# Side-chain replacements in a nanobody against a Paramecium UBA domain protein

The target was the nascent polypeptide-associated complex subunit alpha-like UBA domain-containing protein from Paramecium, possibly a single domain of it. Nothing here was measured: the structures and all effects on binding came from computational prediction.

Target sequence: MNQKIVMRNEDREVEGHATEQPVEIQQDTIKLNEAHIDLIVKEFDVDRFQATRWLKKNEGDLQKTIKWVINN

Starting nanobody (VHH): EVQLVESGGGLVQPGGSLTLSCAASGFDFILYIMAWYRQAPGKKRELVAGILFNATTEYADSVKGRFTISRDNAKNSVYLQMNSLRAEDTAVYYCAAIDITALSFYAPPDYWGQGTLVTVSS

Co-folded model of the target and the binder:
Amino acid sequence: MNQKIVMRNEDREVEGHATEQPVEIQQDTIKLNEAHIDLIVKEFDVDRFQATRWLKKNEGDLQKTIKWVINN
Amino acid sequence: EVQLVESGGGLVQPGGSLTLSCAASGFDFILYIMAWYRQAPGKKRELVAGILFNATTEYADSVKGRFTISRDNAKNSVYLQMNSLRAEDTAVYYCAAIDITALSFYAPPDYWGQGTLVTVSS
Repeated sequence: MNQKIVMRNEDREVEGHATEQPVEIQQDTIKLNEAHIDLIVKEFDVDRFQATRWLKKNEGDLQKTIKWVINN
Repeated sequence: EVQLVESGGGLVQPGGSLTLSCAASGFDFILYIMAWYRQAPGKKRELVAGILFNATTEYADSVKGRFTISRDNAKNSVYLQMNSLRAEDTAVYYCAAIDITALSFYAPPDYWGQGTLVTVSS
């Protein structure tokens, strides 16, 4: 059976709507899309820890991360 | 301007082989899922095979073991090797591109080629 990239419905990070913003710890508090992690793990043959680090380095942006990894 | 240009279609005997090619331009190729679809007369267009930028592939059950999708990112090209062809493989074959952020081989493609006809007949 071929592995599919058909994504689970994931809870995407939704910024809070409170009148006060929490203190942002950008790298540690960025909520990542699990489907993005899975794709990077599979396509680059890396573990989830590395995929997560790469995504955090690129603001959680999938396209940015792919381009960055390929151009390193 | 985005272009997807298919080639390699033709008439082939049952049991024969054929290689389809698709040359892509006008978009950032590596950020797209590339796919082959086909449409037989009177039928809906269906996904045949898809490929991510590196390794991950998807095939329709009807072609598994007979067809192989591949891509050459340096040439902005995608290929479909079709072996053990059958009469039911007769269709117009379309190259298609799906933005990687759709995260699905089954999302509607953003771009389509014009199609190349494959006829499998005695």

Residues are numbered sequentially along each chain, not by an antibody scheme.

The starting design used all three binding loops. In CDR1, Asp28 formed a salt bridge with target Lys67, while Ile30 and Leu31 covered a helical patch at target Gln63, Ile66, Lys67 and Ile70. In CDR2, Leu52 and Phe53 lay against target Leu39 and Glu43, and residues 54 to 56 hydrogen-bonded to that glutamate. In CDR3, Ile100 met target Leu39, Leu62 and Ile66, and Leu103 met target His36. Binder Ile33, Leu52 and Phe105 gathered around Ile5 in the target's N-terminal loop.

## 1. T56R

T56R in CDR2 was predicted to be harmless, with no gain over the starting design. Threonine had hydrogen-bonded to target Glu43. Arginine formed a salt bridge there and reached target Gln3, but its charge lay near target Lys42, so attraction and repulsion may have cancelled. The replacement was not kept.

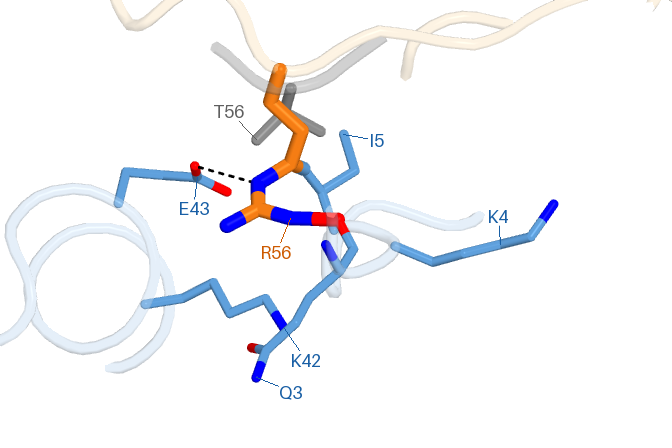
T56R, with the old side chain gray, the new one orange, and target Gln3, Lys42 and Glu43 blue. Each close-up shows one of several predicted models, with close polar atoms joined by dashes; the text follows the consensus of the predictions, so the two can differ.

## 2. L103R

L103R in CDR3 was expected to hurt badly. Leucine had rested on target His36, whereas the mutant could not be placed reliably on the target. A long, charged side chain probably substituted poorly for that nonpolar contact.

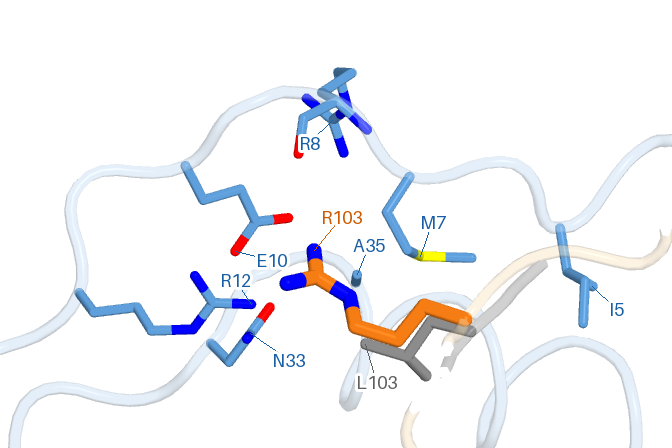
L103R with target Arg8, Arg12, Asn33 and Ala35.

## 3. T56G

The T56G mutant was predicted to be neutral and was set aside. Glycine gave up the side-chain hydrogen bond to target Glu43 and the contact with target Lys42, but kept the backbone bond to Glu43. The backbone seemed to matter more here than the side chain.

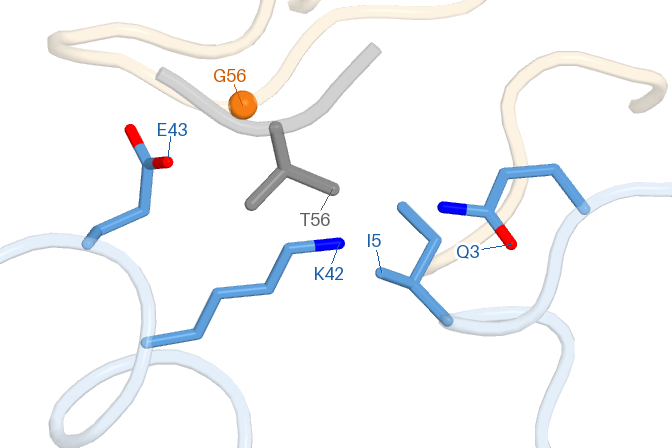
T56G beside target Lys42 and Glu43.

## 4. T57S and L103M

Together, T57S and L103M were predicted to be harmful, and no dependable pose emerged. Thr57 in CDR2 had made no steady target contact, while Leu103 had touched target His36. That made the leucine replacement the likelier cause, although neither was tested alone.

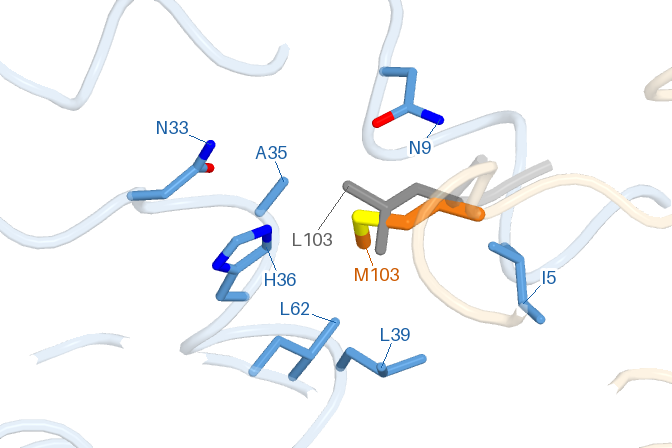
L103M near target Ala35, His36 and Leu39.

## 5. F53K

F53K in CDR2 was expected to hurt. The phenylalanine ring had sat among target Leu39, Glu43, Phe44 and Ile66, and with lysine the binding mode became uncertain. Burying a charge in this mostly hydrophobic patch probably cost more than the nearby glutamate could repay.

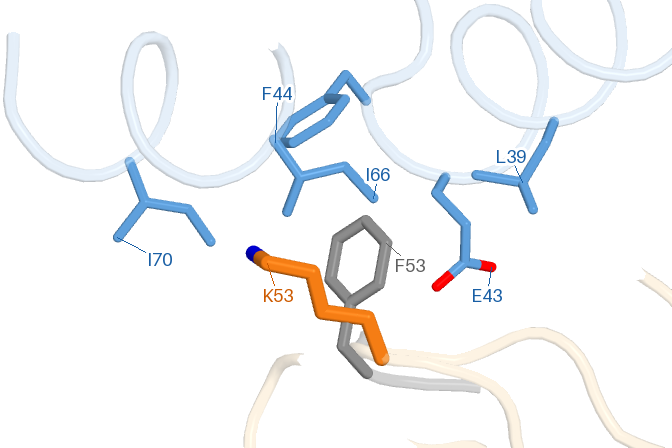
F53K with target Leu39, Glu43, Phe44 and Ile66.

## 6. D28Y

D28Y in CDR1 was predicted to be very harmful. Aspartate had paired with target Lys67, a salt bridge that neutral tyrosine cannot make. The mutant had no convincing pose, so the lost charge and the added bulk both remained possible causes.

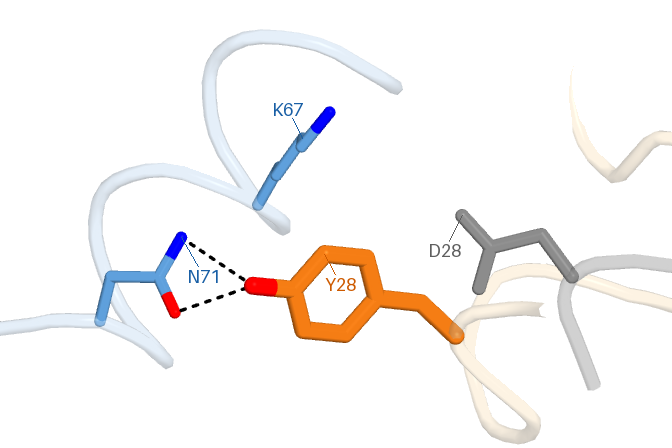
D28Y near target Lys67 and Asn71.

## 7. Y59W

Y59W in CDR2 was expected neither to help nor to hurt. Tyrosine had no lasting target contact and tryptophan only grazed target Gln3, which suggested a peripheral position. The starting sequence remained the best design so far.

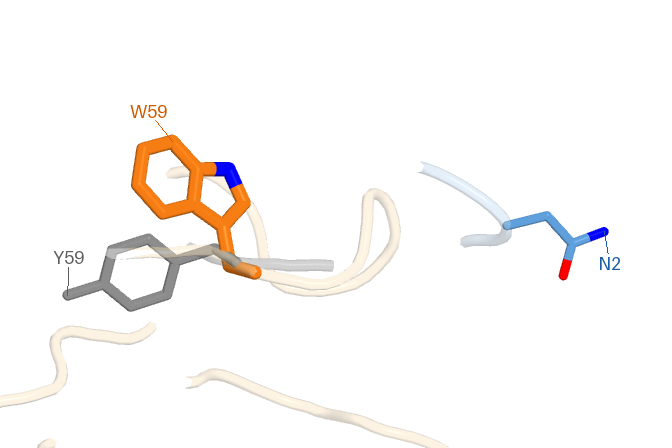
Y59W with target Asn2.

## 8. L52V

L52V in CDR2 was predicted to be very helpful, and this mutant became the best design so far. Valine touched target Ile5, Leu39 and Glu43, just as leucine had. Elsewhere, binder Phe53 lost target Ile66, binder Ile100 lost target Leu62, and binder Asn54 lost its bond to the backbone of target Glu43. The contacts did not explain the gain, though a shorter, beta-branched side chain may have fitted more easily.

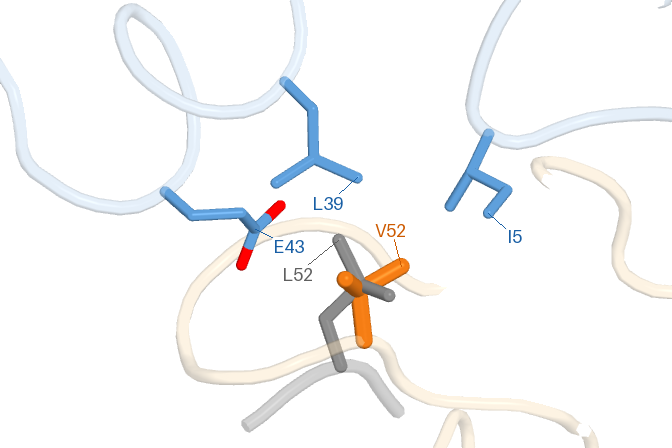
L52V among target Ile5, Leu39 and Glu43.

## 9. F105D

Added to the Val52 design, F105D in CDR3 was expected to hurt severely. Phenylalanine had covered target Ile5, and the mutant found no reliable placement. A small, charged aspartate was presumably a poor partner for that hydrophobic side chain.

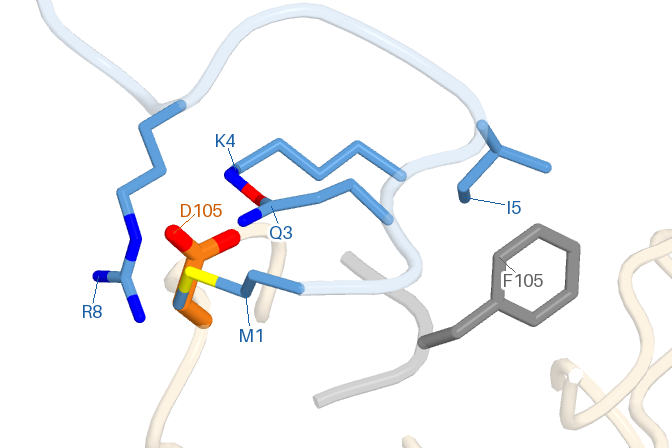
F105D with target Gln3, Lys4 and Ile5.

## 10. I30F and F105G

The pair I30F and F105G was predicted to be very harmful and left the pose in doubt. Binder Ile30 had lain against target Lys67 and Ile70, and binder Phe105 against target Ile5. Crowding in CDR1, loss of the CDR3 ring, or both could have been responsible.

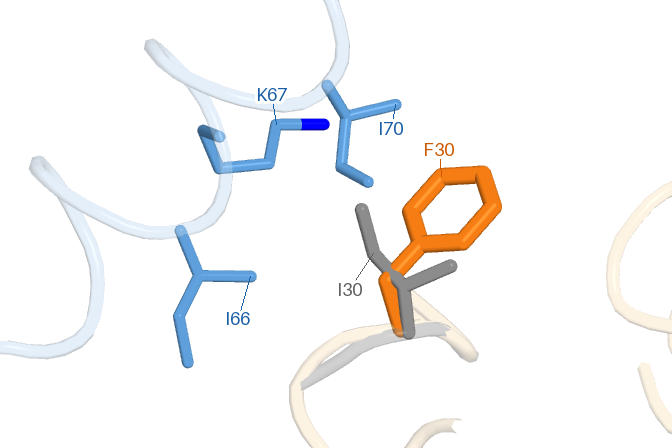
I30F with target Ile66, Lys67 and Ile70.

## 11. S104V

S104V in CDR3 was expected to hurt. Serine had only brushed target Ile5, whereas valine leaned on target Lys4. The added contact did not account for the result; perhaps a small polar residue suited this part of the loop better.

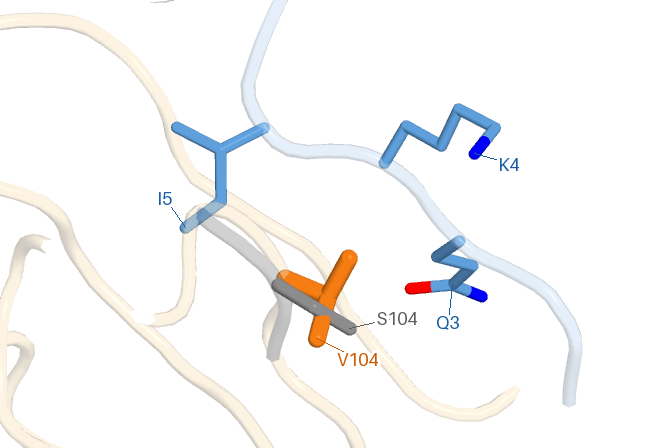
S104V beside target Gln3, Lys4 and Ile5.

## 12. F53M

F53M was predicted to be helpful and was carried forward with Val52. Methionine kept the packing against target Glu43 and Phe44 and traded target Ile70 for Ile66, though the backbone bond from position 53 to Glu43 disappeared. Binder Asn54 regained its bond to the target Glu43 backbone, and binder Asp28 settled against target Lys67. A flexible nonpolar chain may have fitted the patch better than a rigid ring.

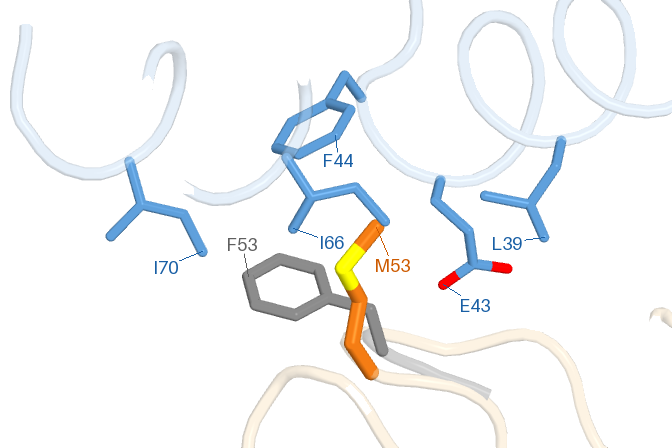
F53M among target Glu43, Phe44, Ile66 and Ile70.

## 13. M53I and T101R

M53I combined with T101R was expected to help, giving a new best design so far. Isoleucine kept methionine's partners and added a backbone hydrogen bond to target Glu43. In CDR3, Arg101 touched target Gln63 as threonine had and also hydrogen-bonded to it, while binder Asp99 lost its own bond there. Binder Val52, Ile100 and Phe105 gained contacts with target Leu39, Leu62 and Ile5, respectively. Neither replacement could be credited alone.

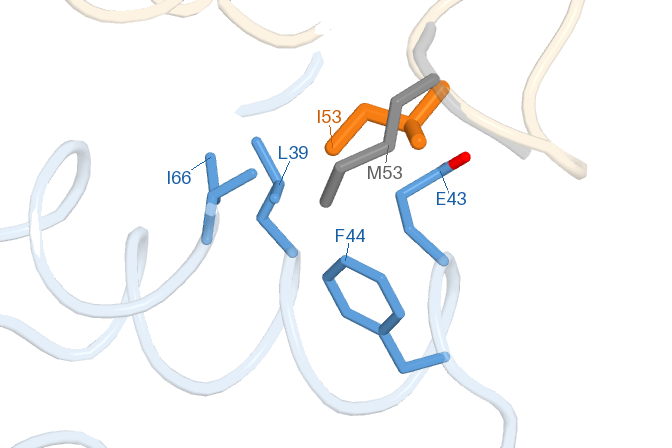
M53I with target Leu39, Glu43, Phe44 and Ile66.

## 14. V52L

The reversal V52L was predicted to be harmful. Valine had touched target Ile5, Leu39 and Glu43, but leucine retained only Glu43. Binder Ala55 and Tyr106 also parted from target Lys42 and Asn2, respectively. The preference for valine thus held in a second background, possibly because space was tight.

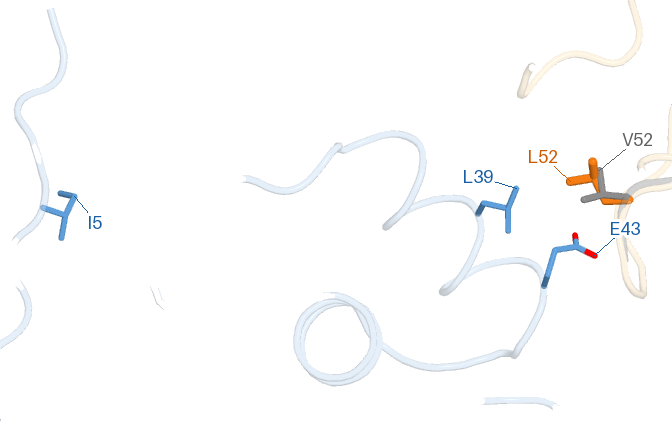
V52L beside target Ile5, Leu39 and Glu43.

## 15. D99E

D99E in CDR3 was predicted to be harmless but brought no advantage and was not kept. Aspartate had scarcely reached target Gln63, and the longer glutamate hydrogen-bonded to it. Binder Arg101 lost its bond to the same residue, so one interaction apparently just displaced another.

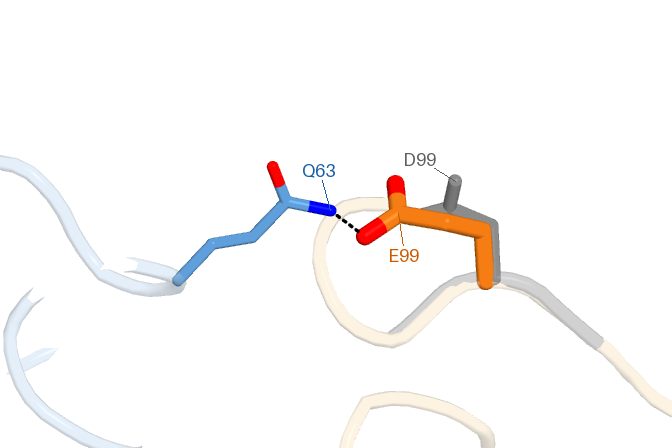
D99E with target Gln63.

## 16. I53V

I53V was expected to hurt. Valine kept the contacts with target Glu43 and Ile66 but no longer met target Phe44, and binder Ile30 shifted from target Ile66 to Lys67. One carbon smaller than isoleucine, valine probably underfilled the patch.

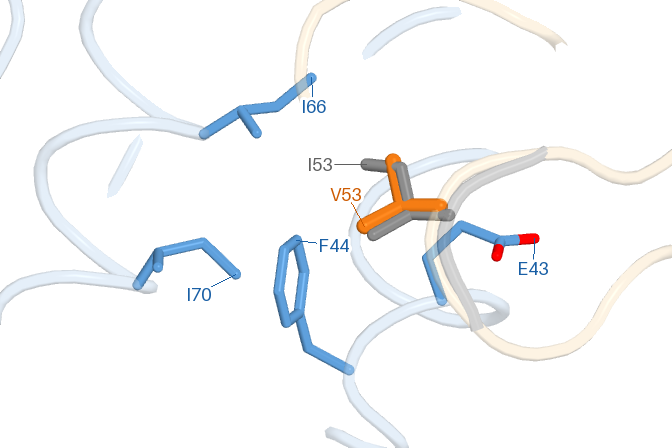
I53V with target Glu43, Phe44 and Ile66.

## 17. V52R

V52R was predicted to be very harmful, and no trustworthy complex was obtained. Valine had nestled among target Ile5, Leu39 and Glu43. Despite the glutamate, that space was probably too small and too nonpolar for arginine.

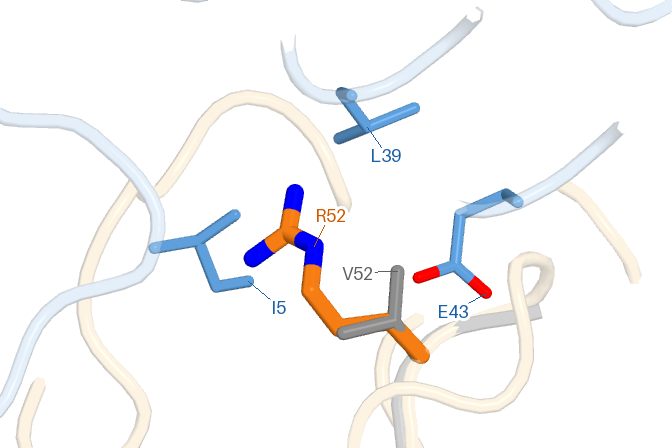
V52R with target Ile5, Leu39 and Glu43.

## 18. L31H

L31H in CDR1 was expected to hurt greatly. Leucine had spanned target Gln63, Ile66 and Lys67. Histidine held only Gln63, adding a hydrogen bond to its backbone, and binder Asp28 and Ile100 lost packing against target Lys67 and Leu62, respectively. The new bond seemingly could not make up for the lost hydrophobic cover.

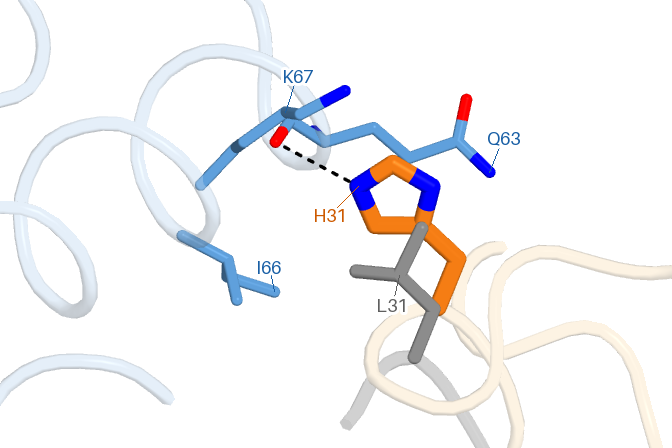
L31H beside target Gln63, Ile66 and Lys67.

## 19. I30A and V52K

I30A together with V52K was predicted to be very harmful, with no credible pose. Binder Ile30 had covered target Ile66 and Ile70, which alanine was probably too short to do. Lysine put length and charge where valine had met target Ile5, Leu39 and Glu43. The result resembled V52R, but the two effects could not be separated.

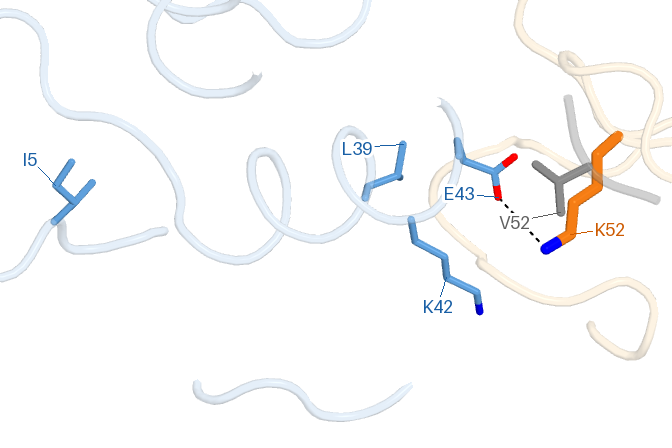
V52K with target Ile5, Leu39, Lys42 and Glu43.

## The best design and what the predictions favored

Mutant 13 was the best overall. It carried L52V, F53I and T101R, had a confidently modelled interface, and was predicted to bind far better than the starting design.

Final sequence: EVQLVESGGGLVQPGGSLTLSCAASGFDFILYIMAWYRQAPGKKRELVAGIVINATTEYADSVKGRFTISRDNAKNSVYLQMNSLRAEDTAVYYCAAIDIRALSFYAPPDYWGQGTLVTVSS

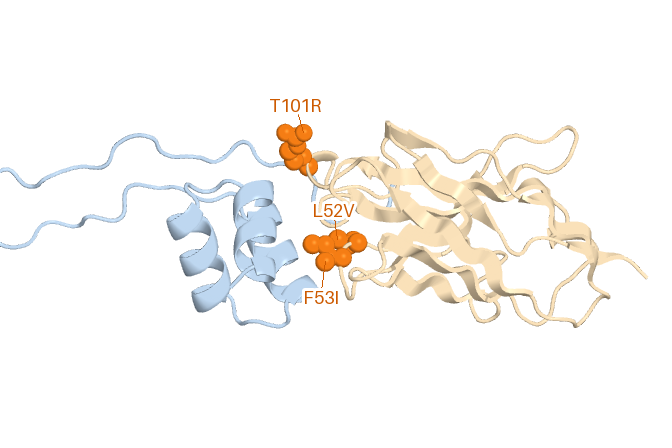
The final complex, with the target pale blue, the binder pale orange, and the side chains changed by L52V, F53I and T101R as orange spheres.

The predictions favored closely sized nonpolar side chains over target Ile5, Leu39, Phe44 and Ile66. Binder position 52 did best with valine rather than leucine. At position 53, methionine outranked phenylalanine and isoleucine outranked valine, suggesting a medium hydrophobic residue long enough to reach target Phe44. Binder Leu31, Leu103 and Phe105 were worth keeping. Binder Ile30, Ile33 and Ile100 extended this surface, though none was tested alone.

The favored polar contacts were the salt bridge from binder Asp28 to target Lys67 and the CDR2 backbone bonds to target Glu43. Binder Arg101 bonded to target Gln63, but its own contribution stayed unresolved. Binder positions 56, 59 and 99 tolerated the replacements tried. Above all, the predictions argued against charge at binder positions 52, 53, 103 and 105, and against trading the hydrophobic cover of Leu31 for a hydrogen bond.